User: Which surface of GroES, the bacterial co-chaperonin, does this 79-residue minibinder cover?

Target: MKLRPLHDRVLLRVEKEEKTPAGIIIPDTVKERPKEGIVVAVGPGYYEEEPGDDNAAGKGEKRFVATEVKIGQKVLYEPWAANEIRLDGEEFILVRERNILGIKEG

Starting binder: SRRRRVIRYYRNRAYYFRKRAKALAERKGKEALNFRFHEDFVDEMEEIEREPDLEEMIRRMEEAFERGERFVEREFAGQ

Modelled complex:
Amino acid sequence: MKLRPLHDRVLLRVEKEEKTPAGIIIPDTVKERPKEGIVVAVGPGYYEEEPGDDNAAGKGEKRFVATEVKIGQKVLYEPWAANEIRLDGEEFILVRERNILGIKEG
Amino acid sequence: SRRRRVIRYYRNRAYYFRKRAKALAERKGKEALNFRFHEDFVDEMEEIEREPDLEEMIRRMEEAFERGERFVEREFAGQ
């Protein structure tokens, strides 16, 4: 693996186009529909910012939020928020975990 | 709802904007700059989506795209 994601970024392998079960022609917003990918690398996570306070200089408790997705899982992600990257001739997707809608189990 | 449709419109527009910007940046060898730009642009759009007034949200989206287009033209289109 040539890229190690930082923070909450997740590297996905692009799956061959998967036909949605509905098989239906989506007229007006089809281009931003969720797509599937396989997780191939994950960032460790990030420290949570203090809740909206401009006076939080000496805050007490930053929380580490670890990345939940795991290598090997199939996920649904939002293409509009993803970055496409080519590594050694193969296409991947880099996306933040918050733009991953779910993990398909099975 | 109309708000959801407007958001979908801008997300779809952002998808194609990213594709075009990526291609331009690759020709200039500026892929790293484009990655950062896109991440920031997505963050900005998500913040604008929280704007409660629909007309104001639309106005802010248009401004964000105008700034983004100008940035891409300046940095990636080249002269």

Expert: Two binder helices cover the target's loop from E78 to A82, the following strand, and a basic patch of R9, R96 and R98. All structures and binding effects here are computed predictions, not measurements. Each design is built on and compared with the best so far, called the reference. Substituted residues are the binder's, and the partners they touch are the target's.

User: V42 rests against W80 and A81. What is the expected outcome of V42F?

Expert: Probably much weaker binding. No reliable bound arrangement emerges, perhaps because the ring is too large for the space beside the loop.

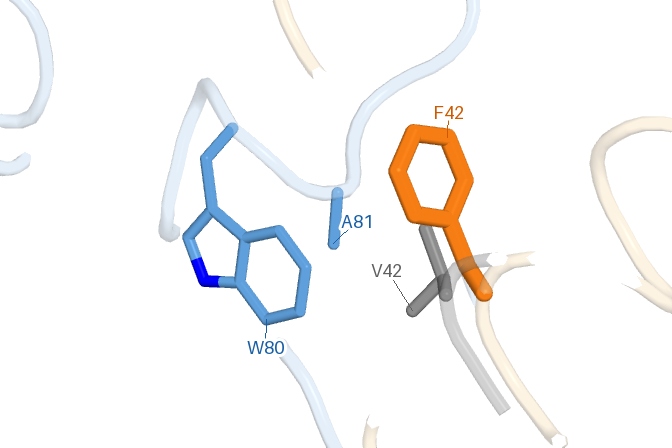
V42F beside target W80 and A81, with the old side chain gray, the new one orange and target residues blue. Throughout, dashed lines are the polar contacts of just the one model drawn; the description keeps to bonds found in a majority of the models.

User: Consider R18N/F35Q/H38S. R18 hydrogen-bonds to the P79 and A82 backbones and pairs with E84, F35 touches N83, I85 and L94, and H38 contacts A82 and N83. Does this raise, lower or preserve binding?

Expert: It sharply lowers predicted binding and leaves the binder's placement uncertain. Smaller polar side chains probably sacrifice packing and hydrogen bonds, though their effects can't be separated.

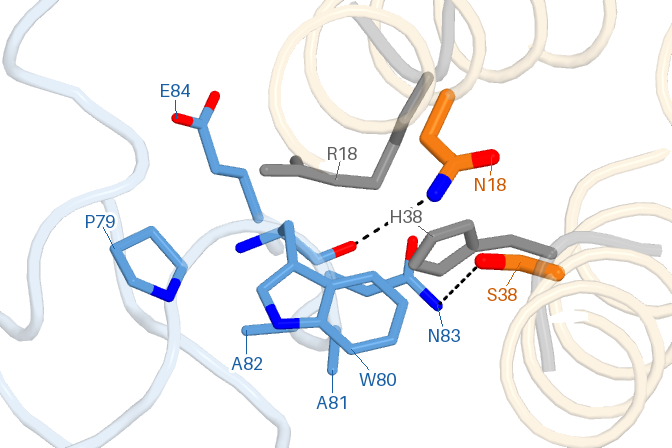
R18N and H38S with target P79 through E84.

User: Y16 grazes K31. How would binding shift with Y16F?

Expert: It would probably not shift. F16 makes no lasting contact, so the hydroxyl seems dispensable. The starting design remains the reference.

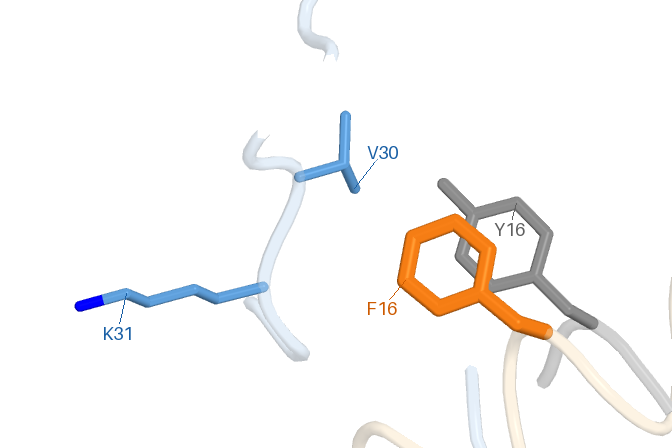
Y16F with target V30 and K31.

User: Assess whether R11H/Y16N/E39D damages binding. R11 pairs with E78 and touches W80, Y16 grazes K31, and E39 forms salt bridges with R9 and R96.

Expert: It does; predicted binding suffers. H11 hydrogen-bonds to W80 but loses E78, N16 brushes D28, and D39 keeps both bridges. The lost charge pair or the shorter acid could be responsible.

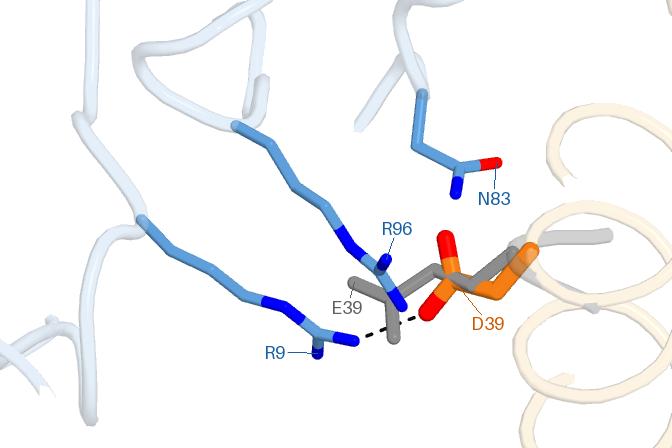
E39D with target R9, N83 and R96.

User: E49 only just reaches W80. What is expected of E49F?

Expert: Probably diminished binding. F49 settles against W80, and binder Y15 gains contact with target K31, so the contacts don't explain the decline.

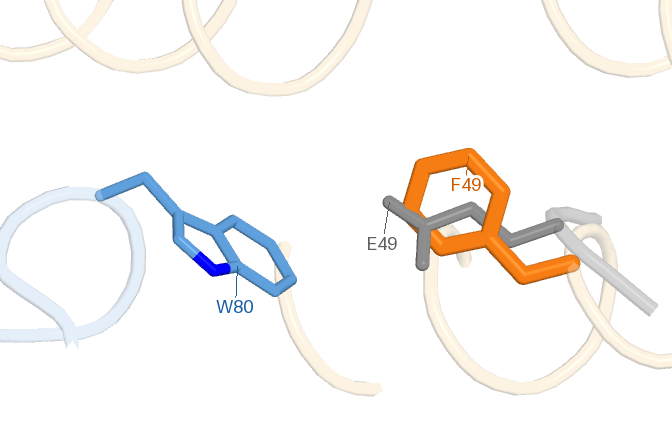
E49F with target W80.

User: Consider N12R/R18A/H38Y. N12 skims K31 and E32, R18 holds P79, A82 and E84, and H38 bonds to the A82 backbone and touches N83. Does binding rise, fall or hold?

Expert: It is predicted to rise, and this design becomes the reference. R12 forms a salt bridge with E32, while A18 has no steady partner. Y38 lies against W80 and N83 and hydrogen-bonds to the W80 backbone. Binder Y15 and Y16 also gain packing against target K31 and D28, respectively. The new charge pair and aromatic contacts plausibly outweigh what R18 supplied, but no single substitution can be credited.

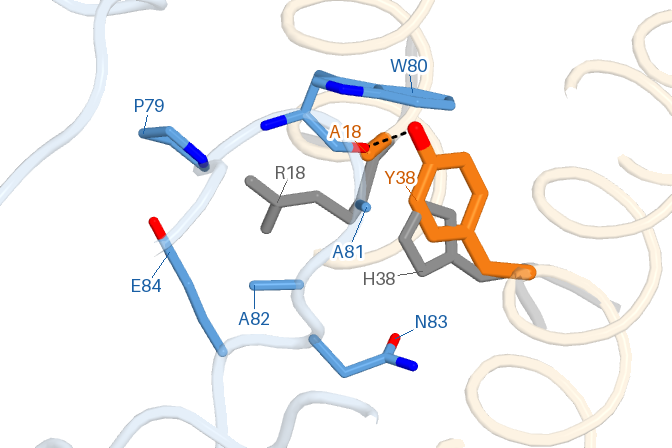
H38Y and R18A with target P79 through E84.

User: F35 now touches N83 and I85, Y38 touches W80 and N83, and V42 touches W80 and A81. How would binding shift with F35L/Y38R/V42A?

Expert: It would likely weaken greatly. L35 still meets the strand and R38 hydrogen-bonds to A82 and N83, but neither R38 nor A42 reaches W80. Uncovering that large hydrophobic ring may be the main cost.

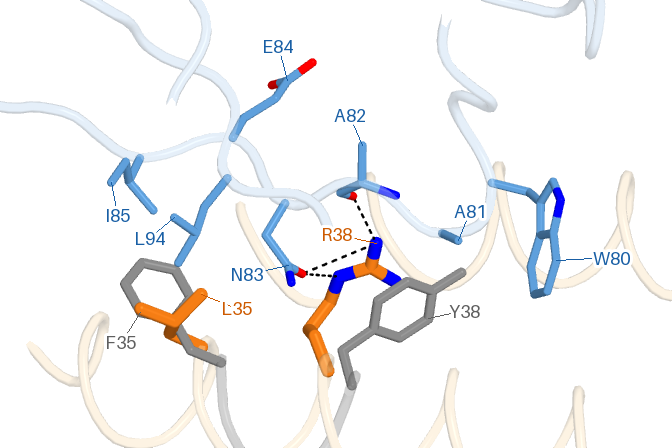
Y38R and F35L with target W80 through I85 and L94.

User: Assess whether E39D alone, at the residue bridging R9 and R96, damages binding.

Expert: It does; modelled binding drops although both salt bridges persist. Aspartate is one carbon shorter and may meet the arginines with poorer geometry, which the contacts alone don't establish.

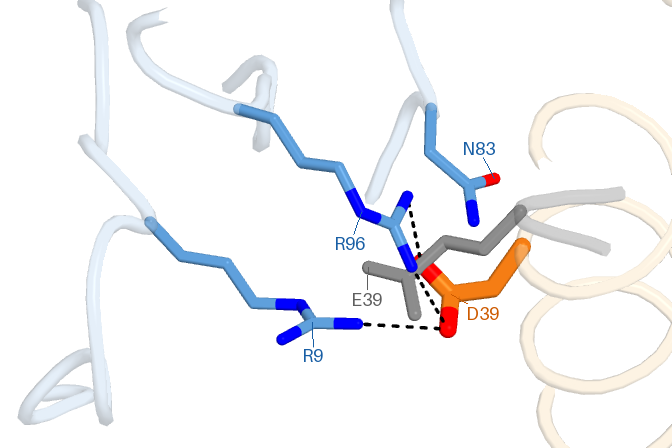
E39D with target R9, N83 and R96.

User: Y16 and Y38 hydrogen-bond to the backbones of D28 and W80, respectively, and K22 leans on E84. What is the expected outcome of Y16F/K22E/Y38F?

Expert: Probably a large loss of binding, with no dependable model of the complex. Both hydroxyls disappear and a negative charge lands near the target's acidic E84, either of which could contribute.

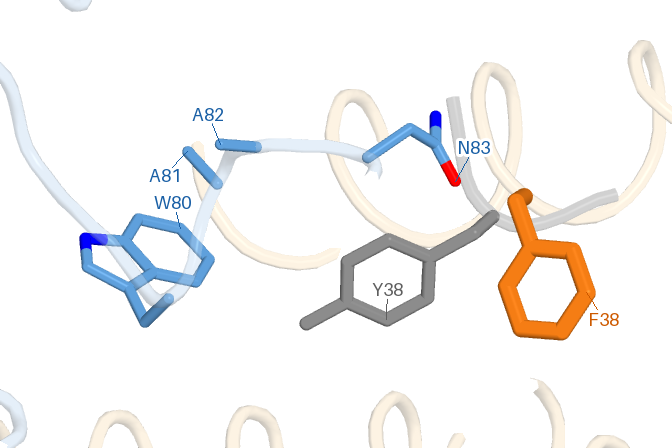
Y38F laid onto the reference's pose, with target W80 through N83.

User: Consider R12N/Y16E/E39D. R12 pairs with E32, Y16 contacts D28, and E39 bridges R9 and R96. Is binding raised, lowered or preserved?

Expert: Lowered, in the prediction. N12 touches E32 without a salt bridge, E16 pairs with K31, and D39 keeps its partners. Binder K19 also loses its bridge to target E84. Since E39D is unfavorable alone, it may explain part of the decline.

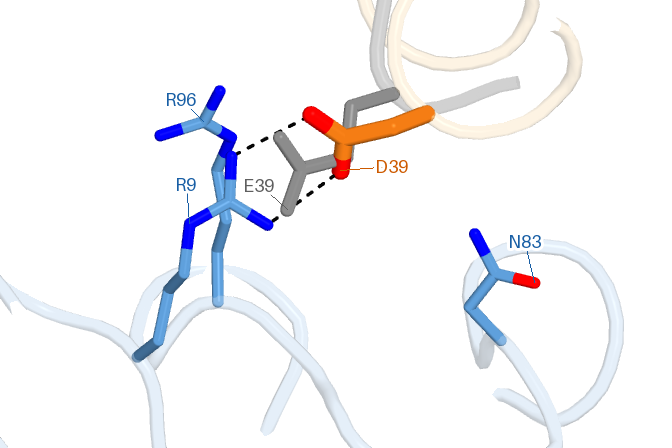
E39D with target R9, N83 and R96.

User: R8 and R12 both pair with E32, and V42 sits against W80 and A81. How would binding shift with R8N/R12N/V42T?

Expert: It would likely weaken a great deal. Both bridges to E32 vanish, and T42 keeps W80 but loses A81. Reduced charge attraction and a polar hydroxyl in a hydrophobic spot are both plausible causes.

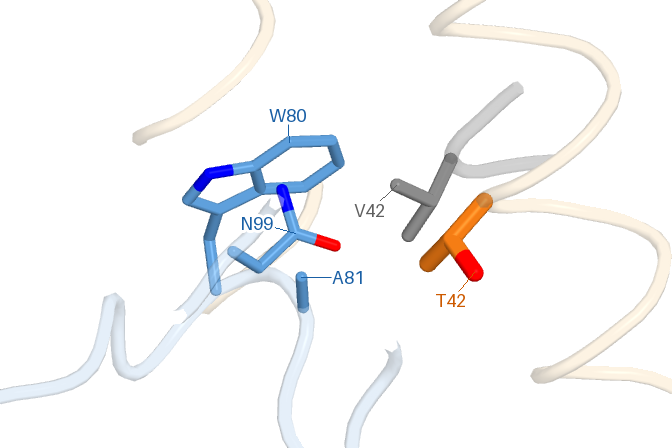
V42T with target W80, A81 and N99.

User: Assess whether N34E/F35M/Y38M damages binding. N34 brushes N83, F35 covers N83 and I85, and Y38 engages W80 and N83.

Expert: It does; computed binding suffers heavily. E34 stays peripheral and M35 keeps both partners, but M38 loses W80 and hardly reaches N83. That suggests the ring at binder position 38 matters, without isolating it.

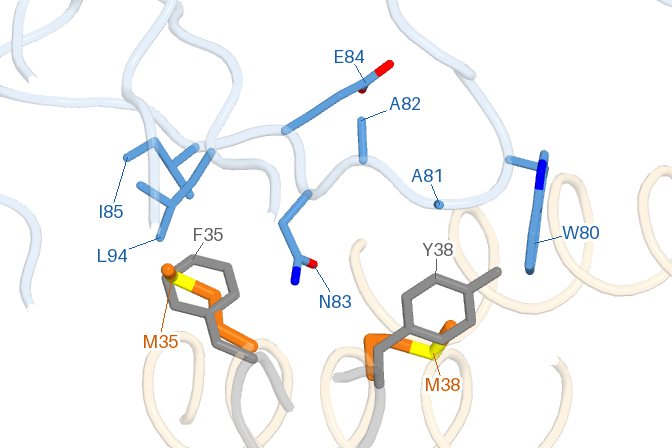
F35M and Y38M with target W80 through I85 and L94.

User: Y16 contacts D28, D43 pairs with R96 and R98, and E46 engages W80, R98 and N99. What is expected of Y16W/D43W/E46V?

Expert: Probably much poorer binding. The binder can't be placed with confidence. Removing two acids from opposite the basic patch is a likely cause, and the bulky tryptophans may add crowding.

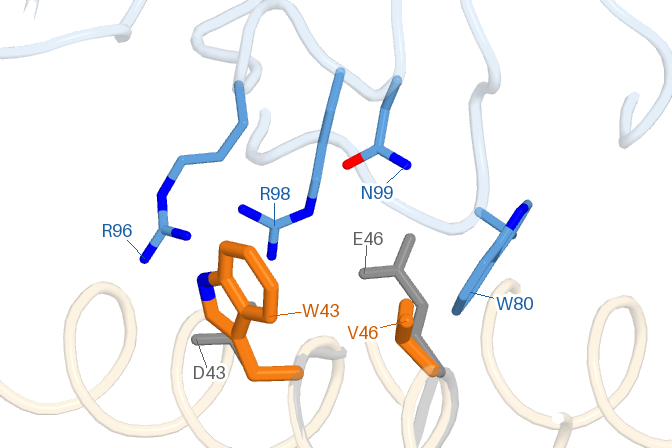
D43W and E46V laid onto the reference's pose, with target W80, R96, R98 and N99.

User: Consider F35Y, at the ring lying on N83 and I85. Does it raise, lower or preserve binding?

Expert: It raises predicted binding and joins N12R/R18A/H38Y in the reference. Y35 keeps both partners and its backbone hydrogen-bonds to N83, while binder E39 gains packing against target R96. The new bond doesn't use the hydroxyl, so the benefit may come from subtly different seating.

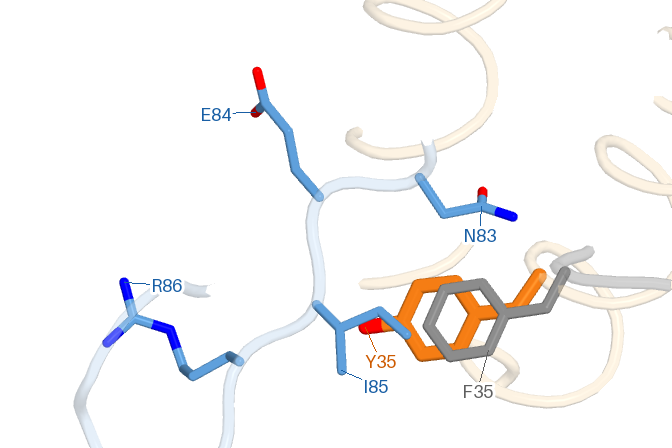
F35Y with target N83 through R86.

User: In this reference, Y16 rests on D28. How would binding shift with Y16F?

Expert: It would probably stay about level, so the reference stands. F16 rests on D28 too, suggesting that the ring suffices.

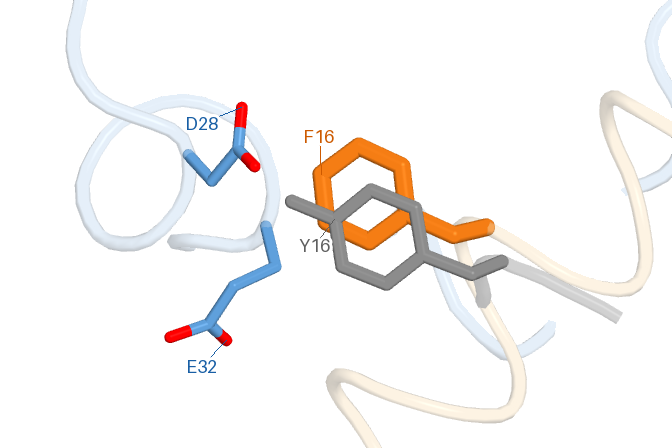
Y16F with target D28 and E32.

User: A14 scarcely reaches W80. Assess whether A14W damages binding.

Expert: It doesn't; predicted binding is stable, and the reference keeps alanine. W14 lies against W80 and bonds to its backbone, but binder Y15 and Y38 lose their packing there. The new ring seems to trade one contact for others.

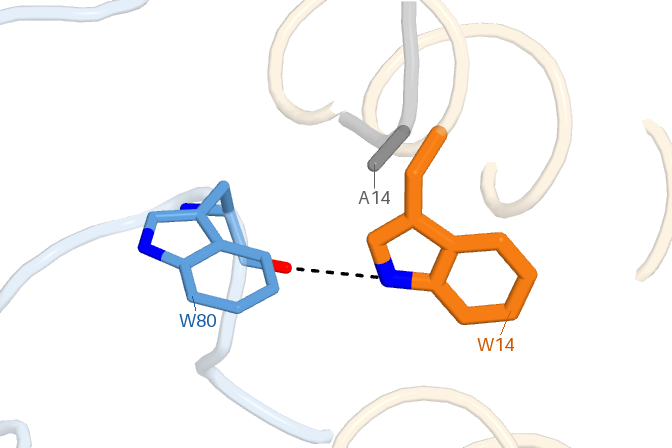
A14W with target W80.

User: Y15 touches K31, P79 and W80, Y35 covers N83 and I85, and E39 bridges R9 and R96. What is the expected outcome of Y15W/Y35Q/E39D?

Expert: Probably greatly diminished binding, with no trustworthy bound structure. A larger ring at binder position 15 and a missing one at 35 may compound the cost of E39D.

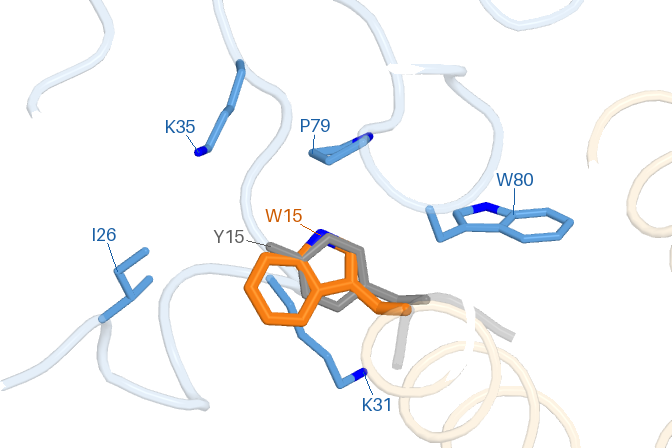
Y15W with target I26, K31, K35, P79 and W80.

User: Consider E39D/V42T/D43W. E39 pairs with R9 and R96, V42 touches W80 and A81, and D43 pairs with R96 and R98. Does binding rise, fall or hold?

Expert: It is predicted to fall steeply. D39 and T42 keep their partners, but W43 lies against the arginines without salt bridges, and binder R50 comes near the like-charged target R98. Poorer charge matching probably adds to the E39D penalty.

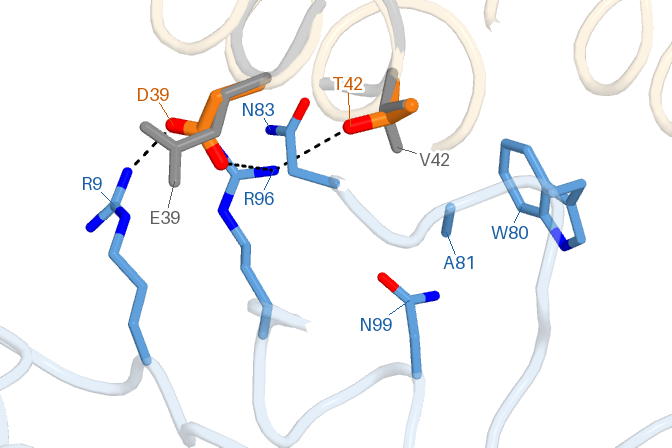
E39D and V42T with target R9, W80, A81, N83, R96 and N99.

User: Which design is best overall?

Expert: The one carrying N12R/R18A/F35Y/H38Y. It is predicted to bind far better than the start, with a confidently modelled interface.

Final binder: SRRRRVIRYYRRRAYYFAKRAKALAERKGKEALNYRFYEDFVDEMEEIEREPDLEEMIRRMEEAFERGERFVEREFAGQ

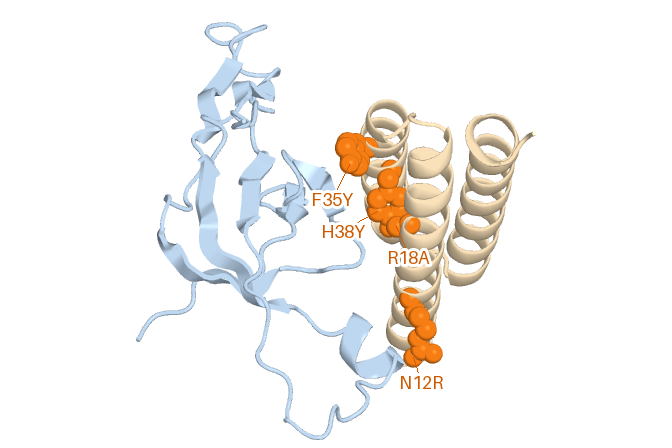
The final complex, with the target pale blue, the binder pale orange and side chains that differ from the start as orange spheres.

User: What does this target want from a binder?

Expert: The predictions favor a close hydrophobic fit around target W80, supplied by binder Y15, Y38, V42 and M45, with tyrosine at binder position 35 covering target N83 and I85. Around that core they favor complementary charges. Binder E39, D43 and E46 face target R9, R96 and R98, while binder R11, R12, K19 and K22 face target E78, E32, E84 and E91.

Single substitutions argue against phenylalanine at binder positions 42 and 49 and against shortening E39, whereas Y16F and A14W are tolerated without predicted gain. Combined substitutions suggest, less firmly, keeping the tyrosine at 38, the valine at 42 and the charge pairs. Extra contact with target W80 is not enough in itself, so the predictions favor preserving the fit around it over adding bulk.